# Side-chain replacements in a minibinder against a bacterial metal-sensitive transcriptional regulator

The starting design was an 85-residue minibinder that laid its first and third helices against a helical surface of a bacterial metal-sensitive transcriptional regulator.

Target sequence: MTTKKALNTAVYTASLADDEQMVALIKRVKRASGQLNAVVRMLEEGRPCPDVVTQMSAVSKAVHTAAFTLIASKLQECLSDPNEHHAEATQQLQKLFLQLA

Starting binder: SDEEIQKKLDAIVKKLIEAFGALIAAILKGDKEKIAEIKEKAEELKEESEEIKKNLPPNPQLIQDQEDAELMSELILKKTDLALQ

On binder helix 1, F20 sat among target F68, I71, A72, L75 and F97, flanked by the binder's I17, I24, I27 and L28. Helix 3 ran from target R28 and R31 at one end to target L79 at the other. Binder D10 and D65 formed salt bridges with target K61, and binder D68 formed one with target R28.

All structures and outcomes here were computed, with no assay behind any of them. Each mutant was made from the baseline, meaning the best design up to that point, and compared with it. Replacement positions always refer to the binder.

## I to Y at position 24 and D to S at position 68

With these replacements, the binder was predicted to grip the target worse. Binder I24 had rested on target Q94 and F97, while D68 had paired with target R28 and touched T65. The mutant could not be placed reliably, and the effect of the bulkier ring could not be separated from that of the lost charge.

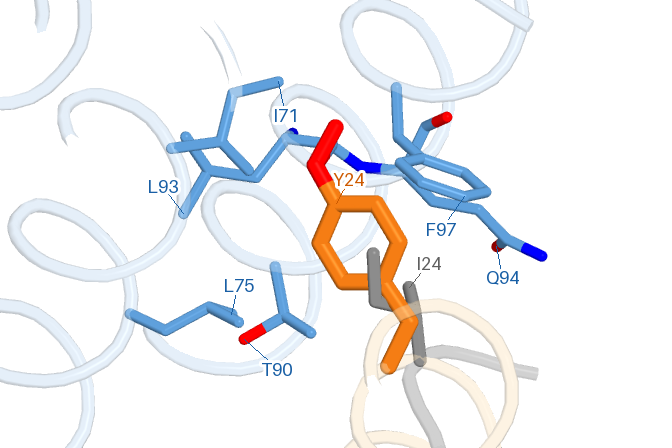
I to Y at position 24, with the old side chain gray, the new one orange and target residues, including L75, Q94 and F97, blue. These views use one predicted model apiece and draw its polar contacts as dashes; the description keeps to bonds found in a majority of the models.

## D to Y at position 10

After this replacement, the binder was expected to hold the target more loosely than the baseline did. Tyrosine could not reproduce the salt bridge from binder D10 to target K61, and no dependable binding arrangement emerged. The starting interface may have relied on that charge pair.

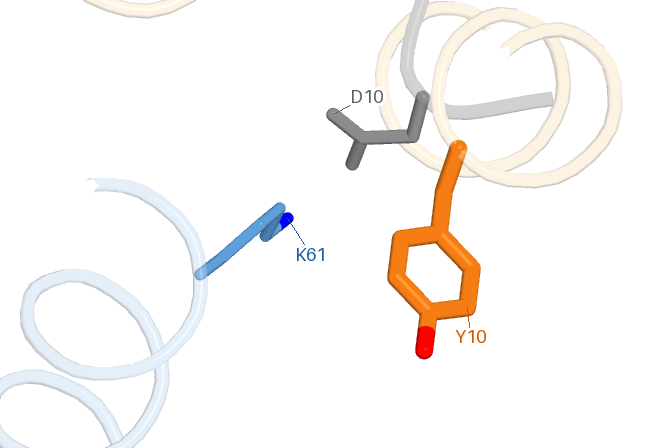
D to Y at position 10, beside target K61.

## F to D at position 20 and K to M at position 78

With this pair installed, the mutant was modelled as an inferior binder. F20 had filled the hydrophobic patch around target F68 and F97, whereas binder K78 had made no consistent contact. The mutant's placement was uncertain. Putting a carboxylate among nonpolar side chains seemed the likelier cause, although neither replacement was tested alone.

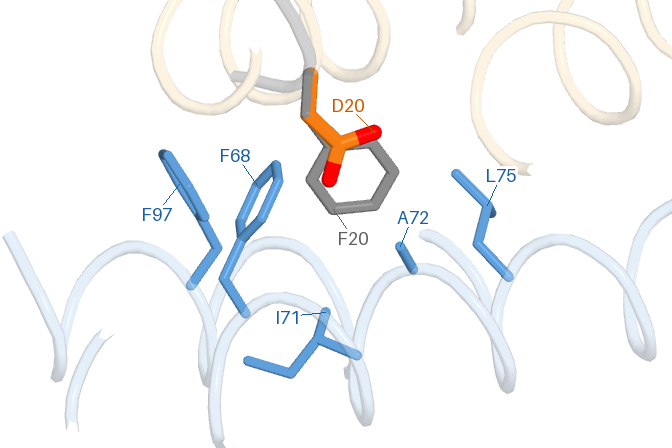
F to D at position 20, overlaid on the baseline pose among target F68, I71, A72, L75 and F97.

## F to K at position 20

With lysine here, the predicted grip was worse. The ring that had lain against target F68, I71, A72, L75 and F97 was gone, and the binder had no well-defined position. Mutants carrying either charge had now lost ground, suggesting that this patch needed a nonpolar partner.

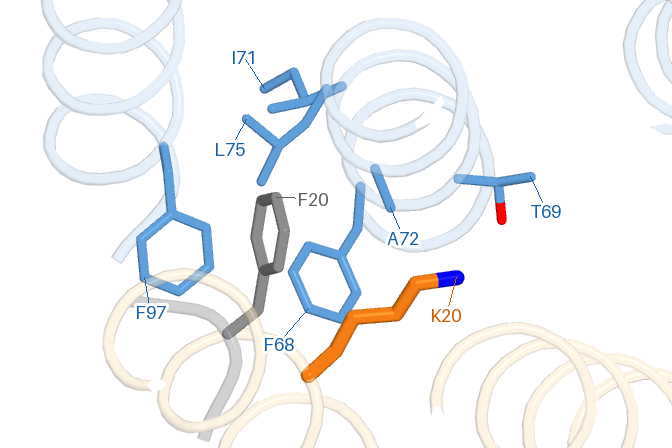
F to K at position 20, with target F68, I71, A72, L75 and F97.

## D to S at position 68

After this replacement alone, the computed hold was looser than the baseline's. Serine, short and neutral, could not keep the aspartate's salt bridge to target R28 and may also have fitted less well against target T65. No trustworthy pose was available to confirm either idea, but the replacement was harmful even without tyrosine at position 24.

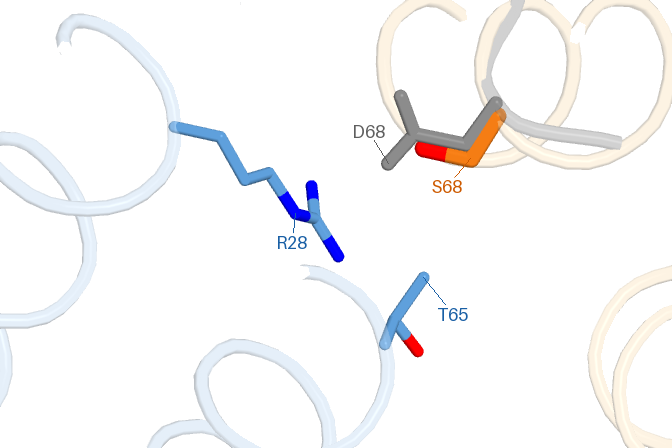
D to S at position 68, overlaid on the baseline pose near target R28 and T65.

## L to S at position 75 and T to V at position 80

With both installed, the mutant was predicted to be a poorer binder. L75 had covered target A72, while binder T80 had no regular partner on the target. A small polar serine plausibly gave up useful hydrophobic packing, but the mutant's pose was unresolved and the two effects were not separated.

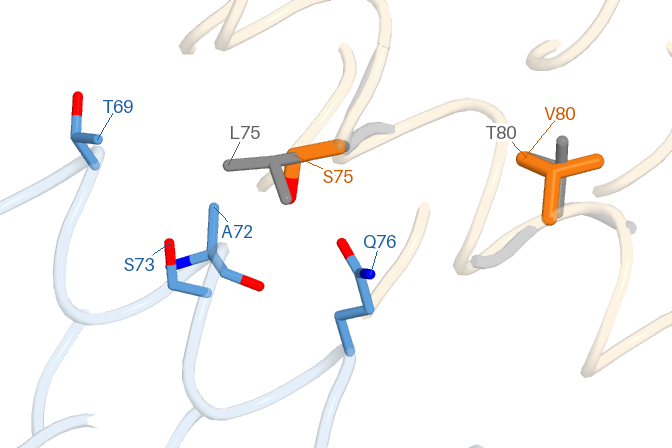
L to S at position 75 and T to V at position 80, overlaid on the baseline pose with target T69, A72, S73 and Q76.

## Q to N at position 64 and D to N at position 68

With these two asparagines, the modelled grip was worse. Binder Q64 had leaned on target R31, and D68 had engaged target R28 and T65. The new contacts could not be assigned. Asparagine keeps roughly the shape of aspartate without its charge, so the result fitted a role for the acid at position 68, though shortening residue 64 could also have mattered.

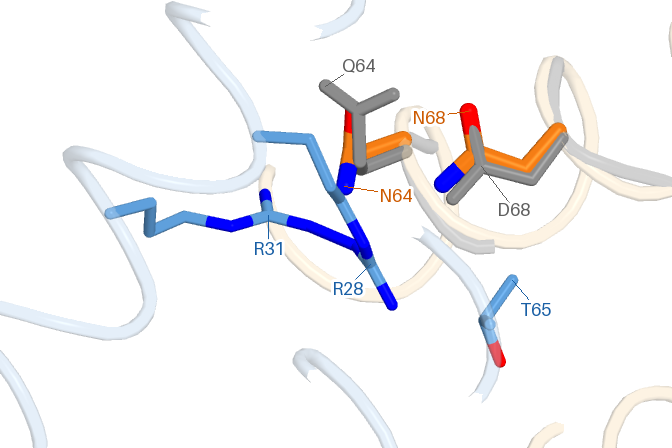
Q to N at position 64 and D to N at position 68, overlaid on the baseline pose near target R28, R31 and T65.

## L to I at position 82

After this replacement, the binder was predicted to hold the target more tightly than the baseline did. Leucine had touched target L79, and isoleucine reached both L79 and Q76. Elsewhere, binder I17 picked up target H64, and binder K79 lost target L75. Branching closer to the backbone may have let the end of helix 3 settle differently. This mutant became the baseline.

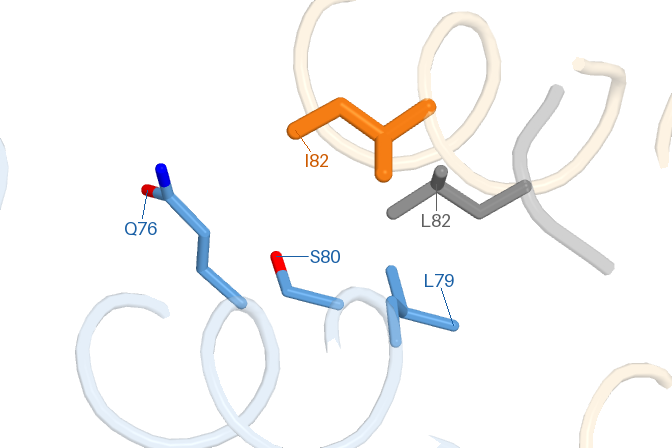
L to I at position 82, with target Q76, L79 and S80.

## D to P at position 65

With proline installed, the mutant was computed to be a far inferior binder. D65 had formed a salt bridge with target K61, and the mutant found no convincing seat on the target. Proline removes the charge and also lacks the backbone NH needed for helical hydrogen bonding, so distortion of helix 3 may have compounded the loss.

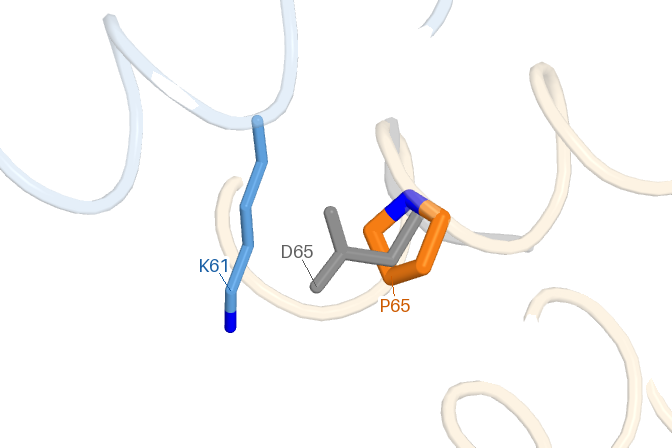
D to P at position 65, beside target K61.

## K to N at position 79

With asparagine here, the binder was predicted to grip the target far better. Lysine had lain against target A72 and Q76 and hydrogen-bonded to Q76. Asparagine bonded to the backbone of both residues and packed against target L75 and Q76. Binder K78 also gained contact with target Q76, while binder I27 lost target L75 and binder A83 lost target L79.

A short amide probably suited this close approach between helices, since it could reach the target backbone with less flexibility to surrender than lysine. N79 joined I82 in the baseline.

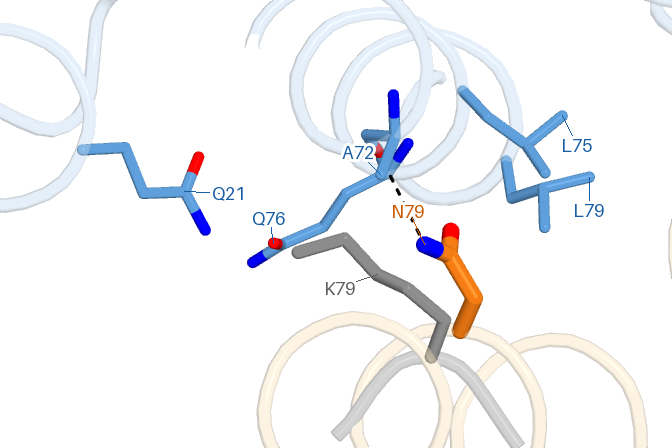
K to N at position 79, with target A72, L75, Q76 and L79.

## D to E at position 10

After this replacement, the expected hold was about as tight as the baseline's. Glutamate kept the salt bridge to target K61, whose flexible side chain presumably accommodated the extra methylene. The baseline retained D10.

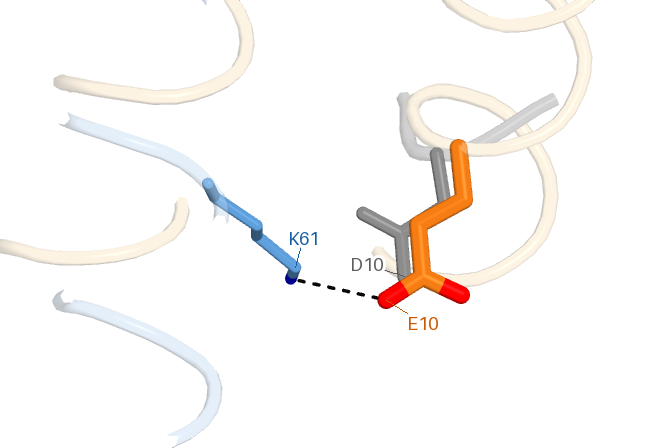
D to E at position 10, beside target K61.

## E to Q at position 67 and M to K at position 72

With this pair installed, the mutant was modelled as a superior binder. E67 had only grazed target R28, and Q67 made no lasting contact. K72 preserved methionine's packing against target F68 and added a hydrogen bond to target T65. Binder Q64 moved from target R31 to a hydrogen bond with the backbone of target A58, and binder D68 lost its salt bridge to target R28.

Lysine's hydrocarbon stem and polar tip plausibly suited the neighbouring aromatic ring and hydroxyl, but neither replacement could be credited alone. Both were carried into the baseline.

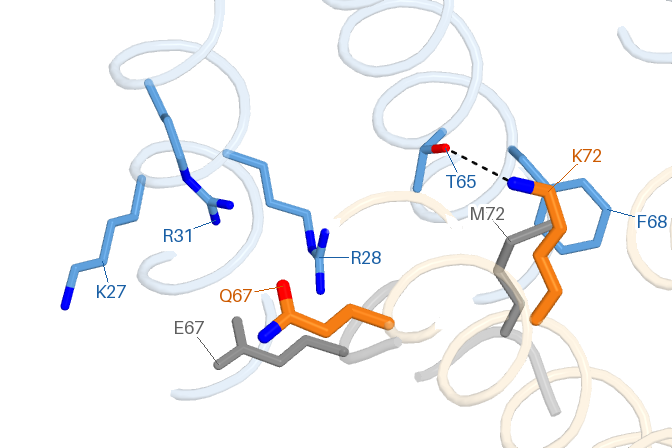
E to Q at position 67 and M to K at position 72, with target R28, R31, T65 and F68.

## D to Y at position 10 on the updated baseline

With tyrosine here, the predicted grip was about the same. The salt bridge to target K61 disappeared, and Y10 found no stable partner. The same replacement had hurt the starting design, so the contacts acquired since then may have made this charge pair dispensable. D10 was kept.

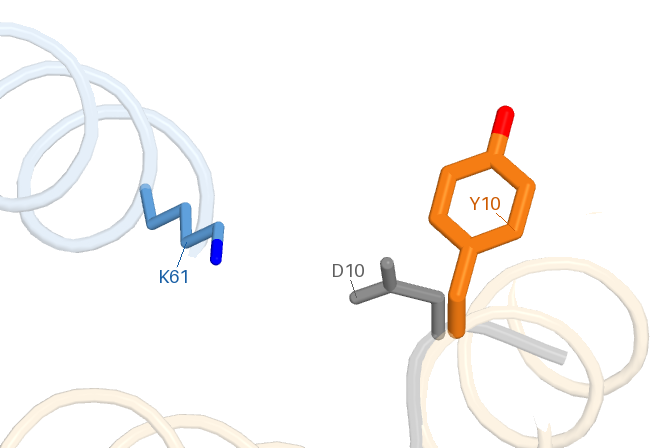
D to Y at position 10, shown with target K61.

## I to V at position 27

After this replacement, the binder was computed to hold on about as tightly as the baseline. Valine maintained the contact with target L79 and also touched target T90. A slightly smaller aliphatic side chain apparently sufficed, and the baseline did not change.

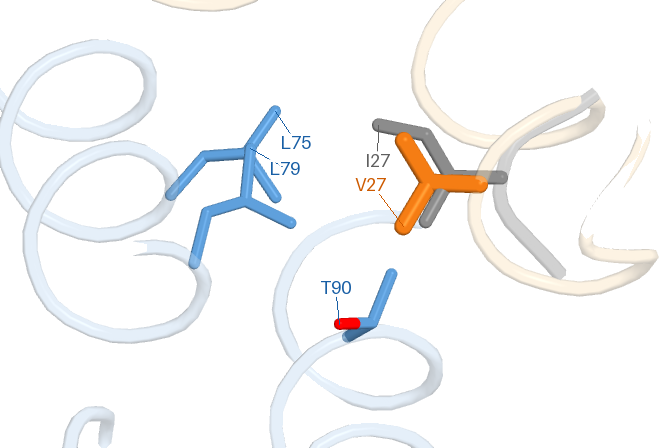
I to V at position 27, with target L75, L79 and T90.

## K to R at position 78

With arginine installed, the mutant was predicted to be an equivalent binder. Lysine had rested against target Q76, whereas arginine only brushed target Q21 and Q76. That packing probably contributed little, and the replacement was not adopted.

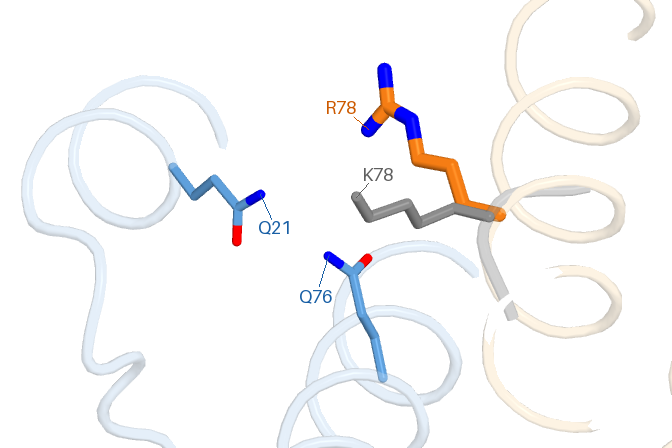
K to R at position 78, with target Q21 and Q76.

## Q to T at position 64 and I to F at position 76

With these replacements, the modelled grip was worse. Binder Q64 had hydrogen-bonded to target Q35 and the A58 backbone, and binder I76 had packed against target F68. Neither new side chain kept a steady contact. Binder F20 also lost target I71, and binder L75 lost target F68, although binder D68 regained its bridge to target R28 and K72 gained packing against target T65.

Threonine may have been too short to reach, or phenylalanine too bulky to fit, and the pair did not distinguish these explanations. Both were discarded.

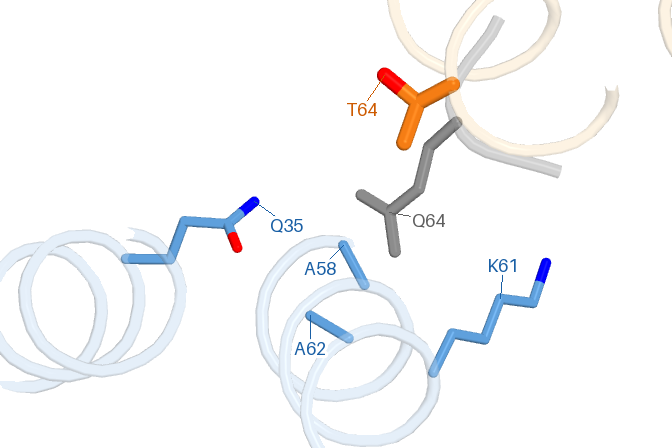
Q to T at position 64, with target Q35, A58, K61 and A62.

## I to L at position 27

After this replacement, the predicted hold was about level with the baseline's. Leucine kept target L79 and added target L75, without evident benefit. Together with the valine mutant, this suggested a position tolerant of aliphatic shape. I27 stayed.

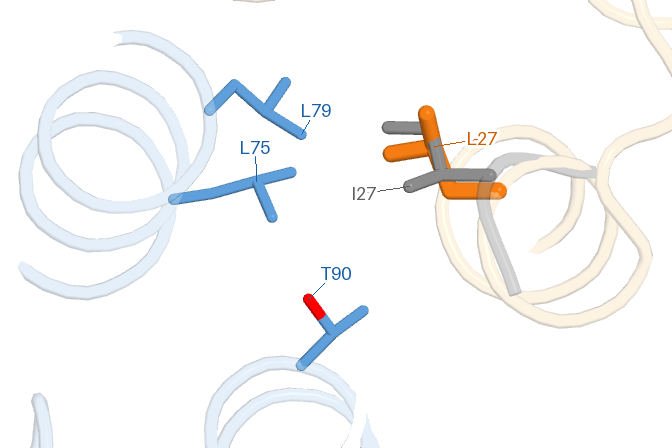
I to L at position 27, with target L75, L79 and T90.

## I to L at position 82

With leucine restored, the mutant was expected to be an equivalent binder. Leucine now touched both target Q76 and L79, as isoleucine did. The earlier advantage of isoleucine therefore seemed to depend on its surroundings, perhaps because the intervening replacements let either isomer reach Q76. The baseline kept I82.

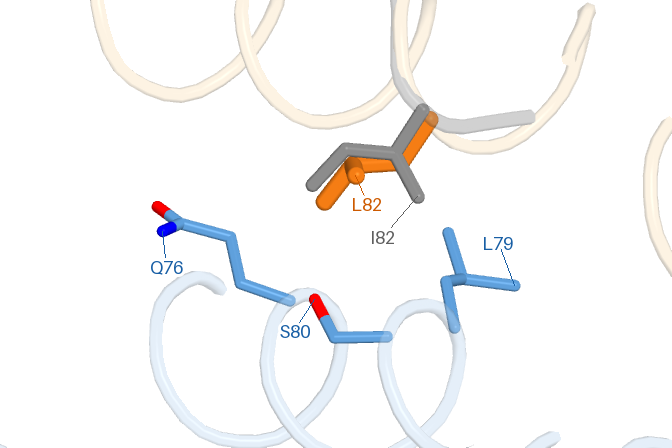
I to L at position 82, with target Q76, L79 and S80.

## I to T at position 82

With threonine here, the computed grip was about the same. Threonine still lay against target L79 and exchanged packing on target Q76 for a hydrogen bond to it. That bond may have offset the smaller nonpolar surface. The replacement was not carried forward.

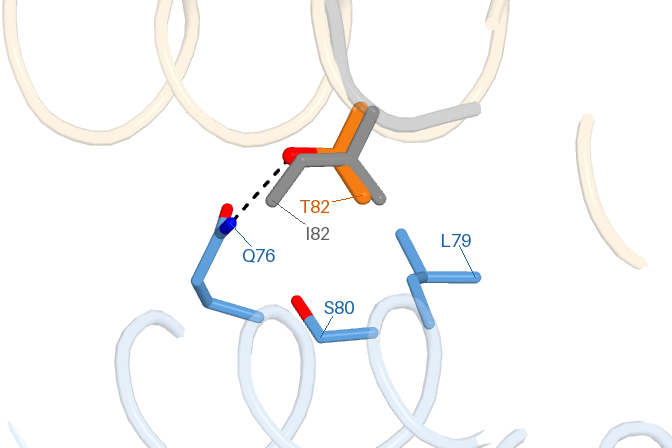
I to T at position 82, with target Q76, L79 and S80.

## The resulting design

The best design combined E to Q at position 67, M to K at position 72, K to N at position 79 and L to I at position 82, all on helix 3. It was predicted to bind far better than the starting design, and its interface was modelled with confidence.

Final binder: SDEEIQKKLDAIVKKLIEAFGALIAAILKGDKEKIAEIKEKAEELKEESEEIKKNLPPNPQLIQDQQDAELKSELILKNTDIALQ

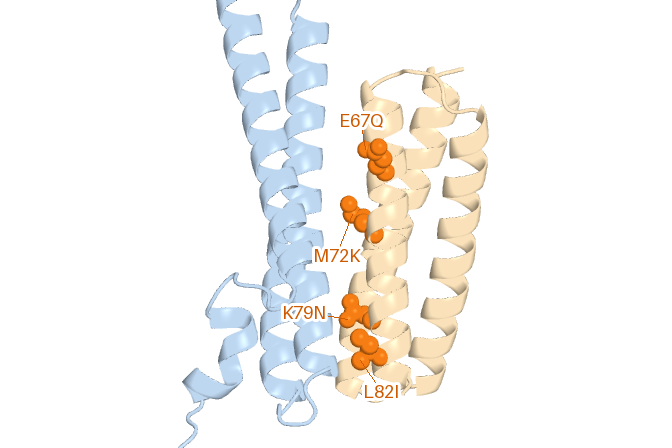
The whole final complex, with the target pale blue, the binder pale orange and the side chains that differ from the start as orange spheres.

## What the predictions favored against this target

On binder helix 1, the predictions favored keeping F20 in the hydrophobic patch around target F68 and F97. Binder I17, I24 and L28 extended that face, though none was varied alone, and position 27 accepted isoleucine, valine or leucine.

On helix 3, the clearest preference was for asparagine at position 79, bonded to the backbone of target A72 and Q76. Lysine at position 72, spanning target F68 and T65, was favored in combination with glutamine at 67. Once these were present, position 82 accepted isoleucine, leucine or threonine, all of which touched target L79. Binder Q64, L75 and I76 appeared worth keeping, on the evidence of double mutants only.

The predictions argued against a charge at position 20 and, strongly, against proline in place of the aspartate at 65 that paired with target K61. Other salt bridges depended on context. Replacing binder D10 or D68 with a neutral residue weakened predicted binding in the starting design, yet the improved interface tolerated tyrosine at position 10, and its D68 bonded to target T65 with no bridge to R28.